# Side-chain changes in a minibinder against a PTS EIIB type-3 domain

The target was a PTS EIIB type-3 domain-containing protein from unclassified Chloroflexota.

Target sequence: MGASADSSAALRVIMVCAGGMSSSLVEGHIRQAAEAVGLALDLRSMSVFELERIDFGLAPAVDVILVAPQVRFLRRSVERRTAPAGIAVLSIEPMDFGMADGEAILHKLLTATGRAPAARA

Starting binder: SRRFSDAEADAALRELKSLMRSVLNLVPPGERVRRAERAARSFRRKYEDDPRDARELADAFVEEVRRQA

This is the structural model for those sequences.
Amino acid sequence: MGASADSSAALRVIMVCAGGMSSSLVEGHIRQAAEAVGLALDLRSMSVFELERIDFGLAPAVDVILVAPQVRFLRRSVERRTAPAGIAVLSIEPMDFGMADGEAILHKLLTATGRAPAARA
Amino acid sequence: SRRFSDAEADAALRELKSLMRSVLNLVPPGERVRRAERAARSFRRKYEDDPRDARELADAFVEEVRRQA
């Protein structure tokens, strides 16, 4: 089974970040971009320590982990943690994060998962 | 500012996870955040020039202790 077995279900995304106002703004802009194209999105932000407490065998499937640029030094550790579950790990480009470009980040998500936006977009 | 290598990130994460277990198991609830802040400062002092990656990880560590306290 691939990373997303049911493409009609919400795309489940975790953003690993440092927190604060910048992360909240980016998170909101990604949600707004998803809403604009009719994509069902389940997006949560968390620290690496919160991520460590998730049992990916028991929790709902996660399709993608986004790694914010402030914590990109953790990307390899995140990949190692999540590889057994087959979860894609993507870095958010510093420019996209700094500009809070939710559309660019969403495009990266859709490209990586093979999901298409709803027809009304 | 200097970035952690993958090996440094792994070692730093293991160290702080071990410290978190120690704080949560050995420190009374009302003292945990202050003890975590002290541990975080000691952790950061090990790195010359206080690199951004060490600061980010130390801050996340304290905040997680606060969340669990």

All structures and effects on binding were computed, and none was tested experimentally.

## Step 1: p.Ala60Phe

The change p.Ala60Phe came out far behind the starting design in the prediction and was dropped. Ala60, in the binder's third helix, had rested against target Phe49. The variant had no reliable pose, possibly because a rigid aromatic ring was too bulky for this space.

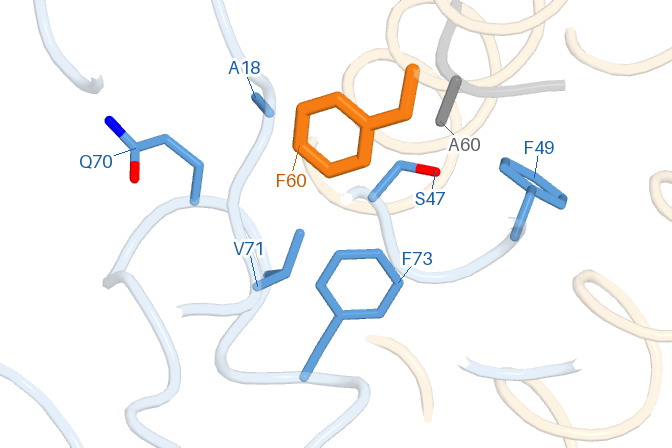
Close-up of p.Ala60Phe with target Ala18, Phe49 and Phe73, showing the old side chain in gray, the new in orange and target residues in blue. These views use one predicted model apiece and draw its polar contacts as dashes; some don't hold up in repeat predictions, and the text doesn't count them.

## Step 2: p.Met20Leu

With p.Met20Leu, the design underperformed the running best in silico and was set aside. Met20, in the first helix, had packed against target Phe49. Branched leucine may have fitted less well than a long, flexible chain, although its placement was uncertain.

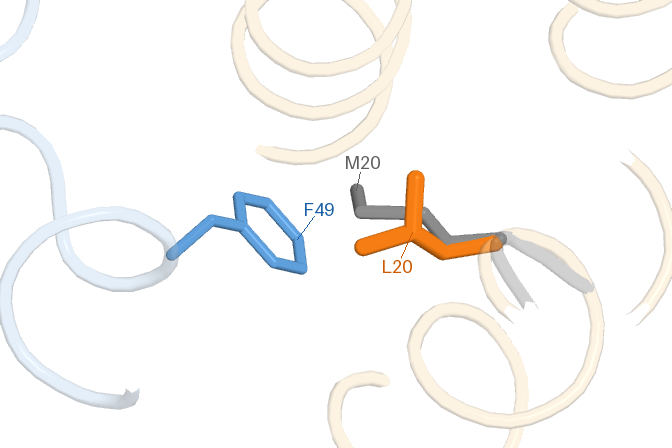
The p.Met20Leu change overlaid on the earlier pose, beside target Phe49.

## Step 3: p.Leu13Gly

The p.Leu13Gly variant was inferior by the score and was not kept. Leu13, in the first helix, had covered target Val48 and Phe49. No dependable pose emerged with glycine, which removed the hydrophobic side chain and may also have loosened the helix.

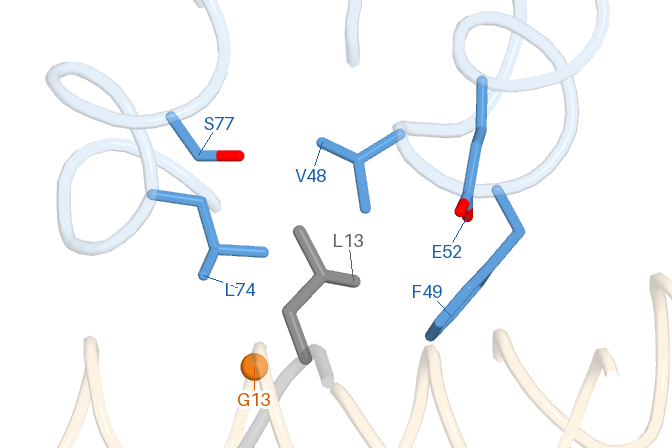
Position of p.Leu13Gly near target Val48 and Phe49.

## Step 4: p.Glu64Ile

Introducing p.Glu64Ile put the design behind in the prediction, so the running best stood. Glu64, in the third helix, had contacted target Phe49 and formed a salt bridge with target Arg53, despite the nearby negative charge of target Glu50. The variant's pose was unresolved, but losing the bridge plausibly outweighed any relief from repulsion.

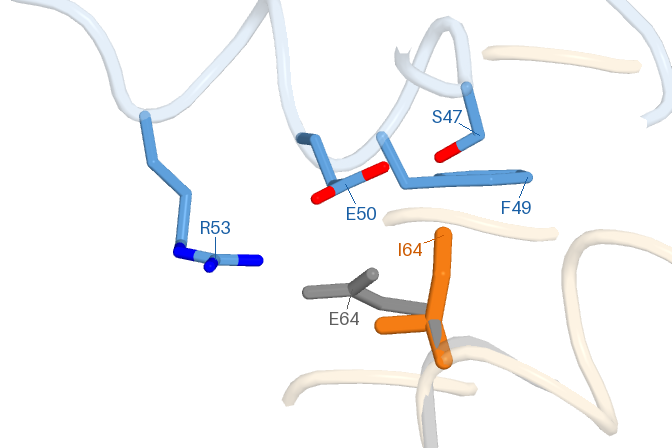
Overlay of p.Glu64Ile on the earlier pose, with target Phe49, Glu50 and Arg53.

## Step 5: p.Leu57Met

The change p.Leu57Met underperformed by a wide margin in silico and was discarded. From the third helix, Leu57 had touched both Phe49 and Phe73 of the target. Methionine, though also hydrophobic, gave no trustworthy pose, suggesting that leucine's shape mattered here.

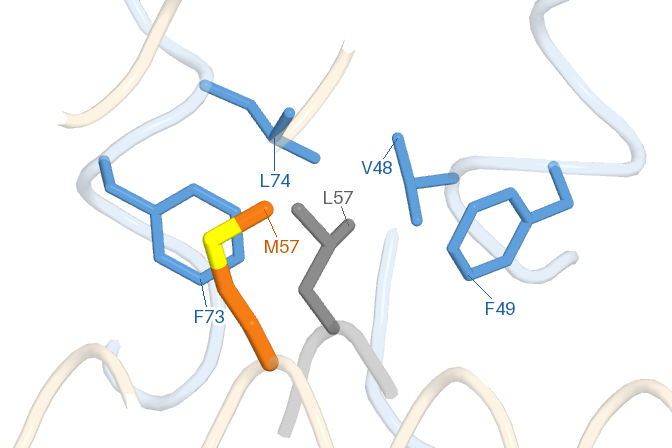
Close-up of p.Leu57Met with target Phe49, Phe73 and Leu74.

## Step 6: p.Arg3Pro

The p.Arg3Pro variant came out ahead in the prediction and became the running best. Arg3, in the binder's N-terminal loop, had sat near target Arg72. Proline made no lasting target contact, so the benefit probably came from removing repulsion between positive charges.

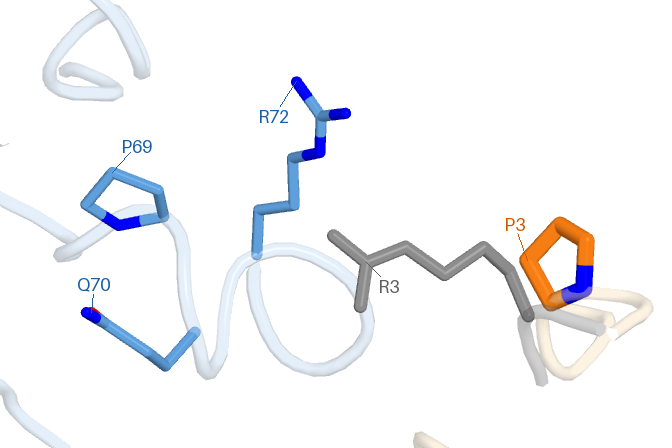
The p.Arg3Pro change near target Pro69, Gln70 and Arg72.

## Step 7: p.Phe4Gly, p.Leu13Val, p.Asp53Lys

Together, p.Phe4Gly, p.Leu13Val and p.Asp53Lys were far inferior by the score, and none was retained. Binder Phe4, in the loop, and Asp53, in the third helix, had flanked target Phe73, while binder Leu13 had met target Val48 and Phe49. The variant could not be placed reliably. Reduced hydrophobic packing was a plausible cause, but no single change could be blamed.

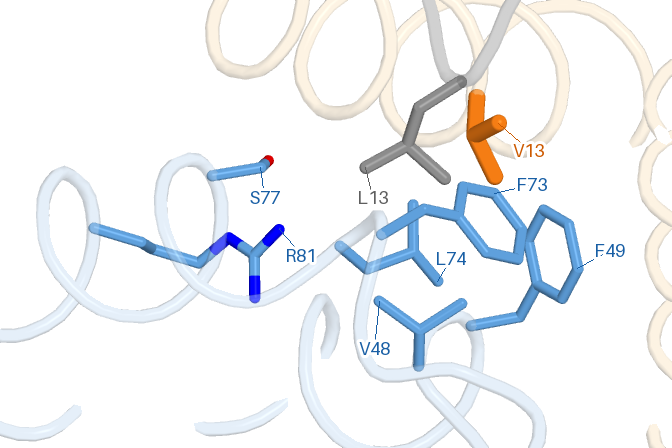
Overlay of p.Leu13Val on the earlier pose, with target Val48, Phe49 and Phe73.

## Step 8: p.Leu57Trp

With p.Leu57Trp, the design fell far behind in the prediction and was abandoned. In the running best, Leu57 nestled among target Phe49, Phe73 and Leu74. Tryptophan, like methionine, left the pose uncertain, consistent with a site closely matched to leucine.

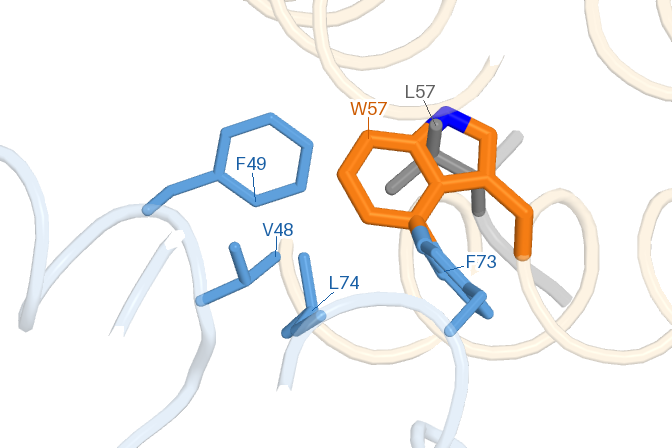
Close-up of p.Leu57Trp among target Val48, Phe49, Phe73 and Leu74.

## Step 9: p.Ser18Arg

The change p.Ser18Arg was about level with the running best in silico and was not adopted. Neither side chain at this first-helix position engaged the target consistently, which likely explained the indifference.

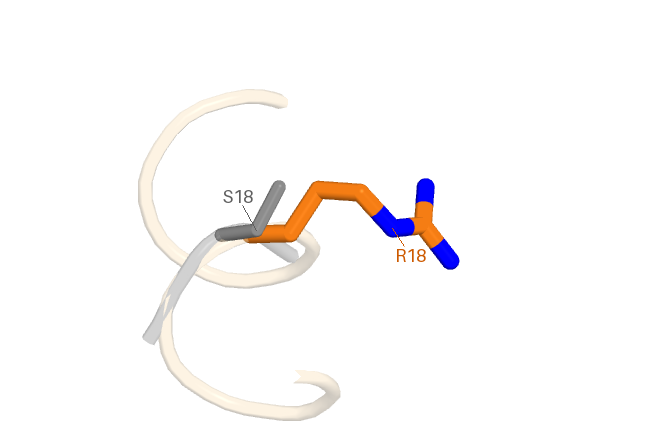
Close-up of p.Ser18Arg, with no target residue near enough to draw.

## Step 10: p.Asp10Gln, p.Asp53Val, p.Glu64Thr

Combining p.Asp10Gln, p.Asp53Val and p.Glu64Thr gave a design far inferior by the score, which was dropped. Binder Asp10, in the first helix, had paired with target Arg80, and binder Asp53 had touched target Phe73. Binder Glu64 had bridged to target Arg53 and hydrogen-bonded to target Ser47. No credible pose remained, perhaps because the neutral replacements could not form salt bridges, though their effects were not separated.

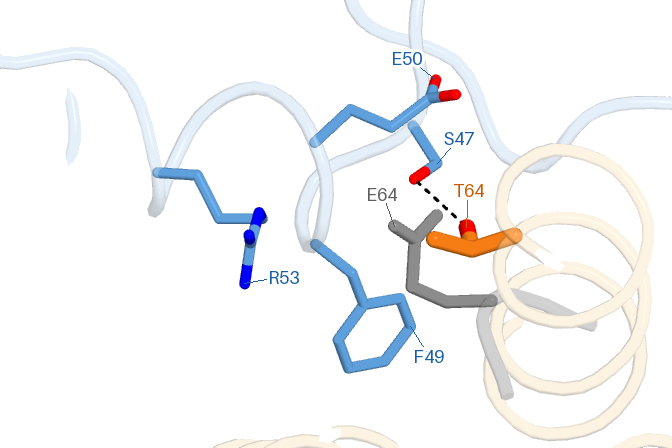
The p.Glu64Thr change with target Ser47, Phe49, Glu50 and Arg53.

## Step 11: p.Asp6Thr, p.Asp10Ser, p.Phe61Tyr

The set p.Asp6Thr, p.Asp10Ser and p.Phe61Tyr greatly underperformed in silico and was not carried forward. The first-helix aspartates had formed salt bridges with target Arg76 and Arg80, respectively, and binder Phe61 had packed against target Phe49. With the pose in doubt, the lost charges, the added tyrosine hydroxyl or both could have been responsible.

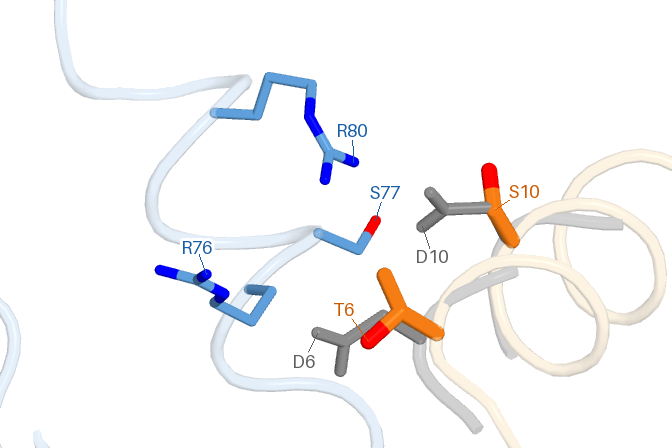
Overlay of p.Asp6Thr and p.Asp10Ser on the earlier pose, with target Arg76, Ser77 and Arg80.

## Step 12: p.Glu56His, p.Leu57Tyr, p.Arg67Thr

The third-helix changes p.Glu56His, p.Leu57Tyr and p.Arg67Thr came out far behind in the prediction and were discarded. Glu56 had only grazed target Ala18, Gln70 and Phe73, whereas Leu57 had filled its hydrophobic site and Arg67 had paired with target Glu50. The variant lacked a dependable pose. Earlier results at position 57 made tyrosine a suspect, without isolating it.

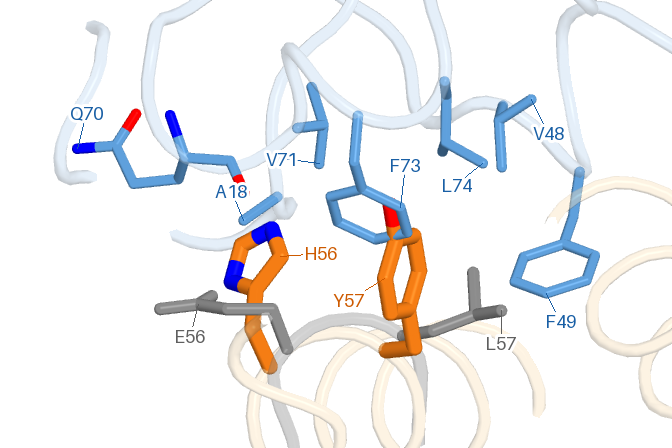
Overlay of p.Leu57Tyr and p.Glu56His on the earlier pose, with target Ala18, Phe49, Gln70 and Phe73.

## Step 13: p.Ala60Leu

The change p.Ala60Leu outperformed the running best by a wide margin in silico and replaced it. Alanine had scarcely reached target Ala18 and Phe49, but leucine packed against both, apparently filling a gap that phenylalanine had not suited. Binder Asp10 also gained a hydrogen bond to target Ser77, and binder Glu56 settled against target Phe73, while binder Glu64 lost its bond to target Ser47.

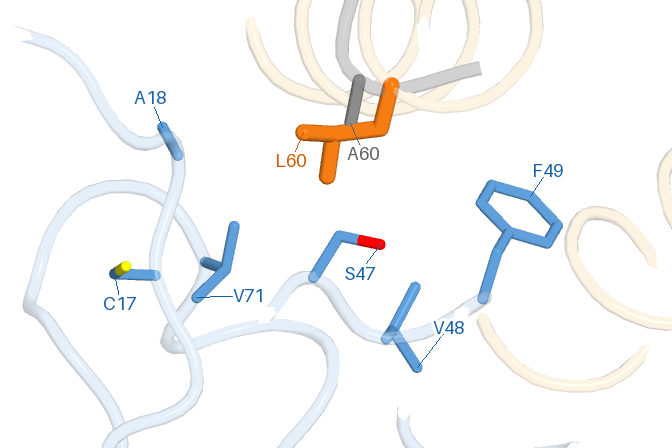
Close-up of p.Ala60Leu with target Ala18, Ser47 and Phe49.

## Step 14: p.Glu56Thr

The p.Glu56Thr variant was superior by the score and became the running best. Both side chains lay against target Phe73, so the contacts did not explain the gain. A small, uncharged residue may have been easier to accommodate beside the ring.

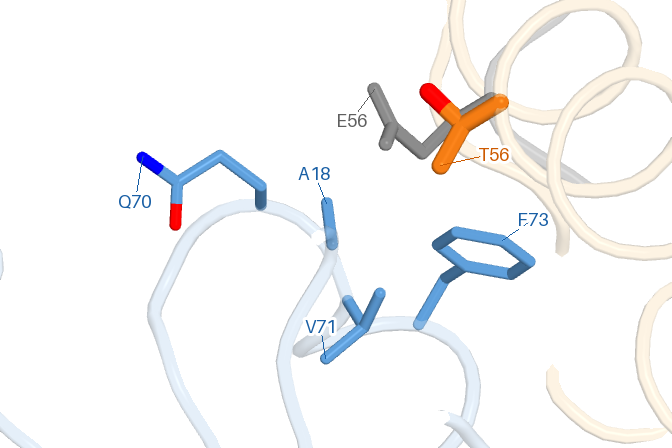
The p.Glu56Thr change near target Ala18, Gln70 and Phe73.

## Step 15: p.Lys17Leu

With p.Lys17Leu, the prediction was essentially unchanged, and the running best stood. Leucine preserved this first-helix position's packing against target Phe49 and Glu52 but gave up the salt bridge to Glu52. Links from binder Asp6 to target Arg76 and from binder Asp10 to target Ser77 also disappeared. Greater hydrophobicity may have offset these losses.

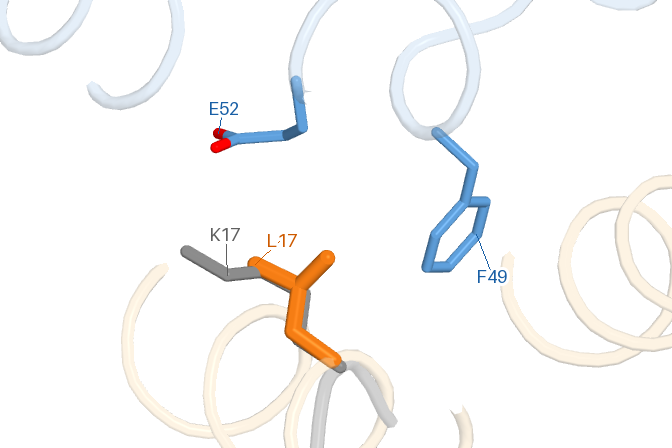
Close-up of p.Lys17Leu with target Phe49 and Glu52.

## Step 16: p.Leu60Ala

The reversion p.Leu60Ala came out far behind in the prediction, so leucine stayed. Alanine lost contact with target Ala18 and only brushed target Phe49, and binder Leu57 no longer packed against target Leu74. Binder Glu64 regained its hydrogen bond to target Ser47, which evidently did not compensate for the lost packing.

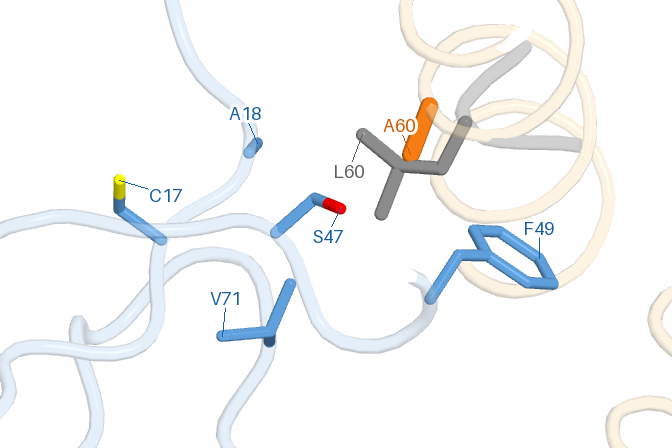
The p.Leu60Ala change beside target Ala18, Ser47 and Phe49.

## Step 17: p.Lys17Leu, p.Met20Lys, p.Asn25Arg

Together, p.Lys17Leu, p.Met20Lys and p.Asn25Arg outperformed the running best in silico and were kept. Binder Leu17 packed against target Phe49 and Glu52. Binder Lys20 gave up methionine's contact with Phe49 and took over the salt bridge to Glu52, despite lying near target Arg53. Position 25, also in the first helix, made no persistent contact before or after.

Elsewhere, binder Gln68 met target Arg53, binder Glu64 was no longer close to target Glu50's charge, and binder Asp10 lost its bond to target Ser77. Because p.Lys17Leu alone had been neutral, relocating the bridge may have let leucine pay off, but individual credit could not be assigned.

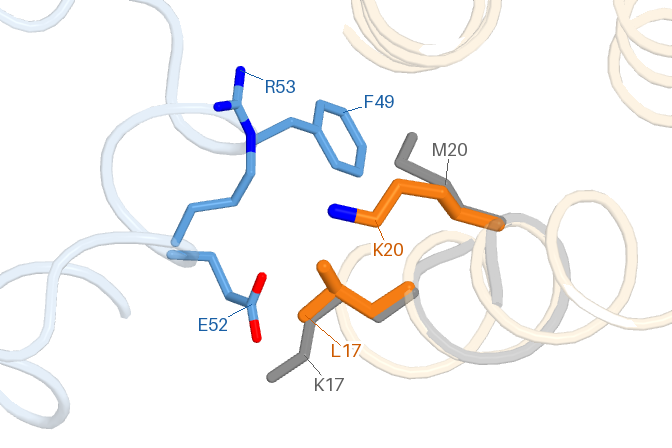
Close-up of p.Lys17Leu and p.Met20Lys with target Phe49, Glu52 and Arg53.

## Final design and target preferences

The best design overall came from step 17 and carried p.Arg3Pro, p.Lys17Leu, p.Met20Lys, p.Asn25Arg, p.Glu56Thr and p.Ala60Leu. It was far superior to the start by the score, with a confidently modeled interface.

Final binder: SRPFSDAEADAALRELLSLKRSVLRLVPPGERVRRAERAARSFRRKYEDDPRDARTLADLFVEEVRRQA

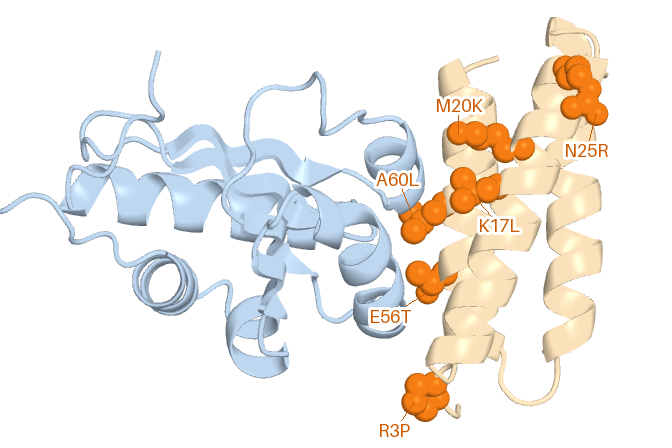
The final complex, with the target in pale blue, the binder in pale orange and side chains differing from the start as orange spheres.

The predictions favored a closely fitted hydrophobic surface around target Phe49 and Phe73. Binder Leu13, Leu16, Leu17, Leu57, Leu60 and Phe61 surrounded Phe49, while binder Phe4, Ala9, Asp53, Thr56 and Leu57 covered Phe73. Leucine was preferred at positions 13, 57 and 60, and threonine over glutamate at 56.

Around this core, the favored design matched charges: binder Asp10 with target Arg80, Lys20 with target Glu52, Glu64 with target Arg53 and Arg67 with target Glu50, although most of these pairs were not tested individually. The predictions argued against a positive charge at binder position 3, shrinking Leu13, placing leucine at 20 and removing the acid at 64. Most strongly, they disfavored replacing Leu57 or putting either alanine or phenylalanine at 60.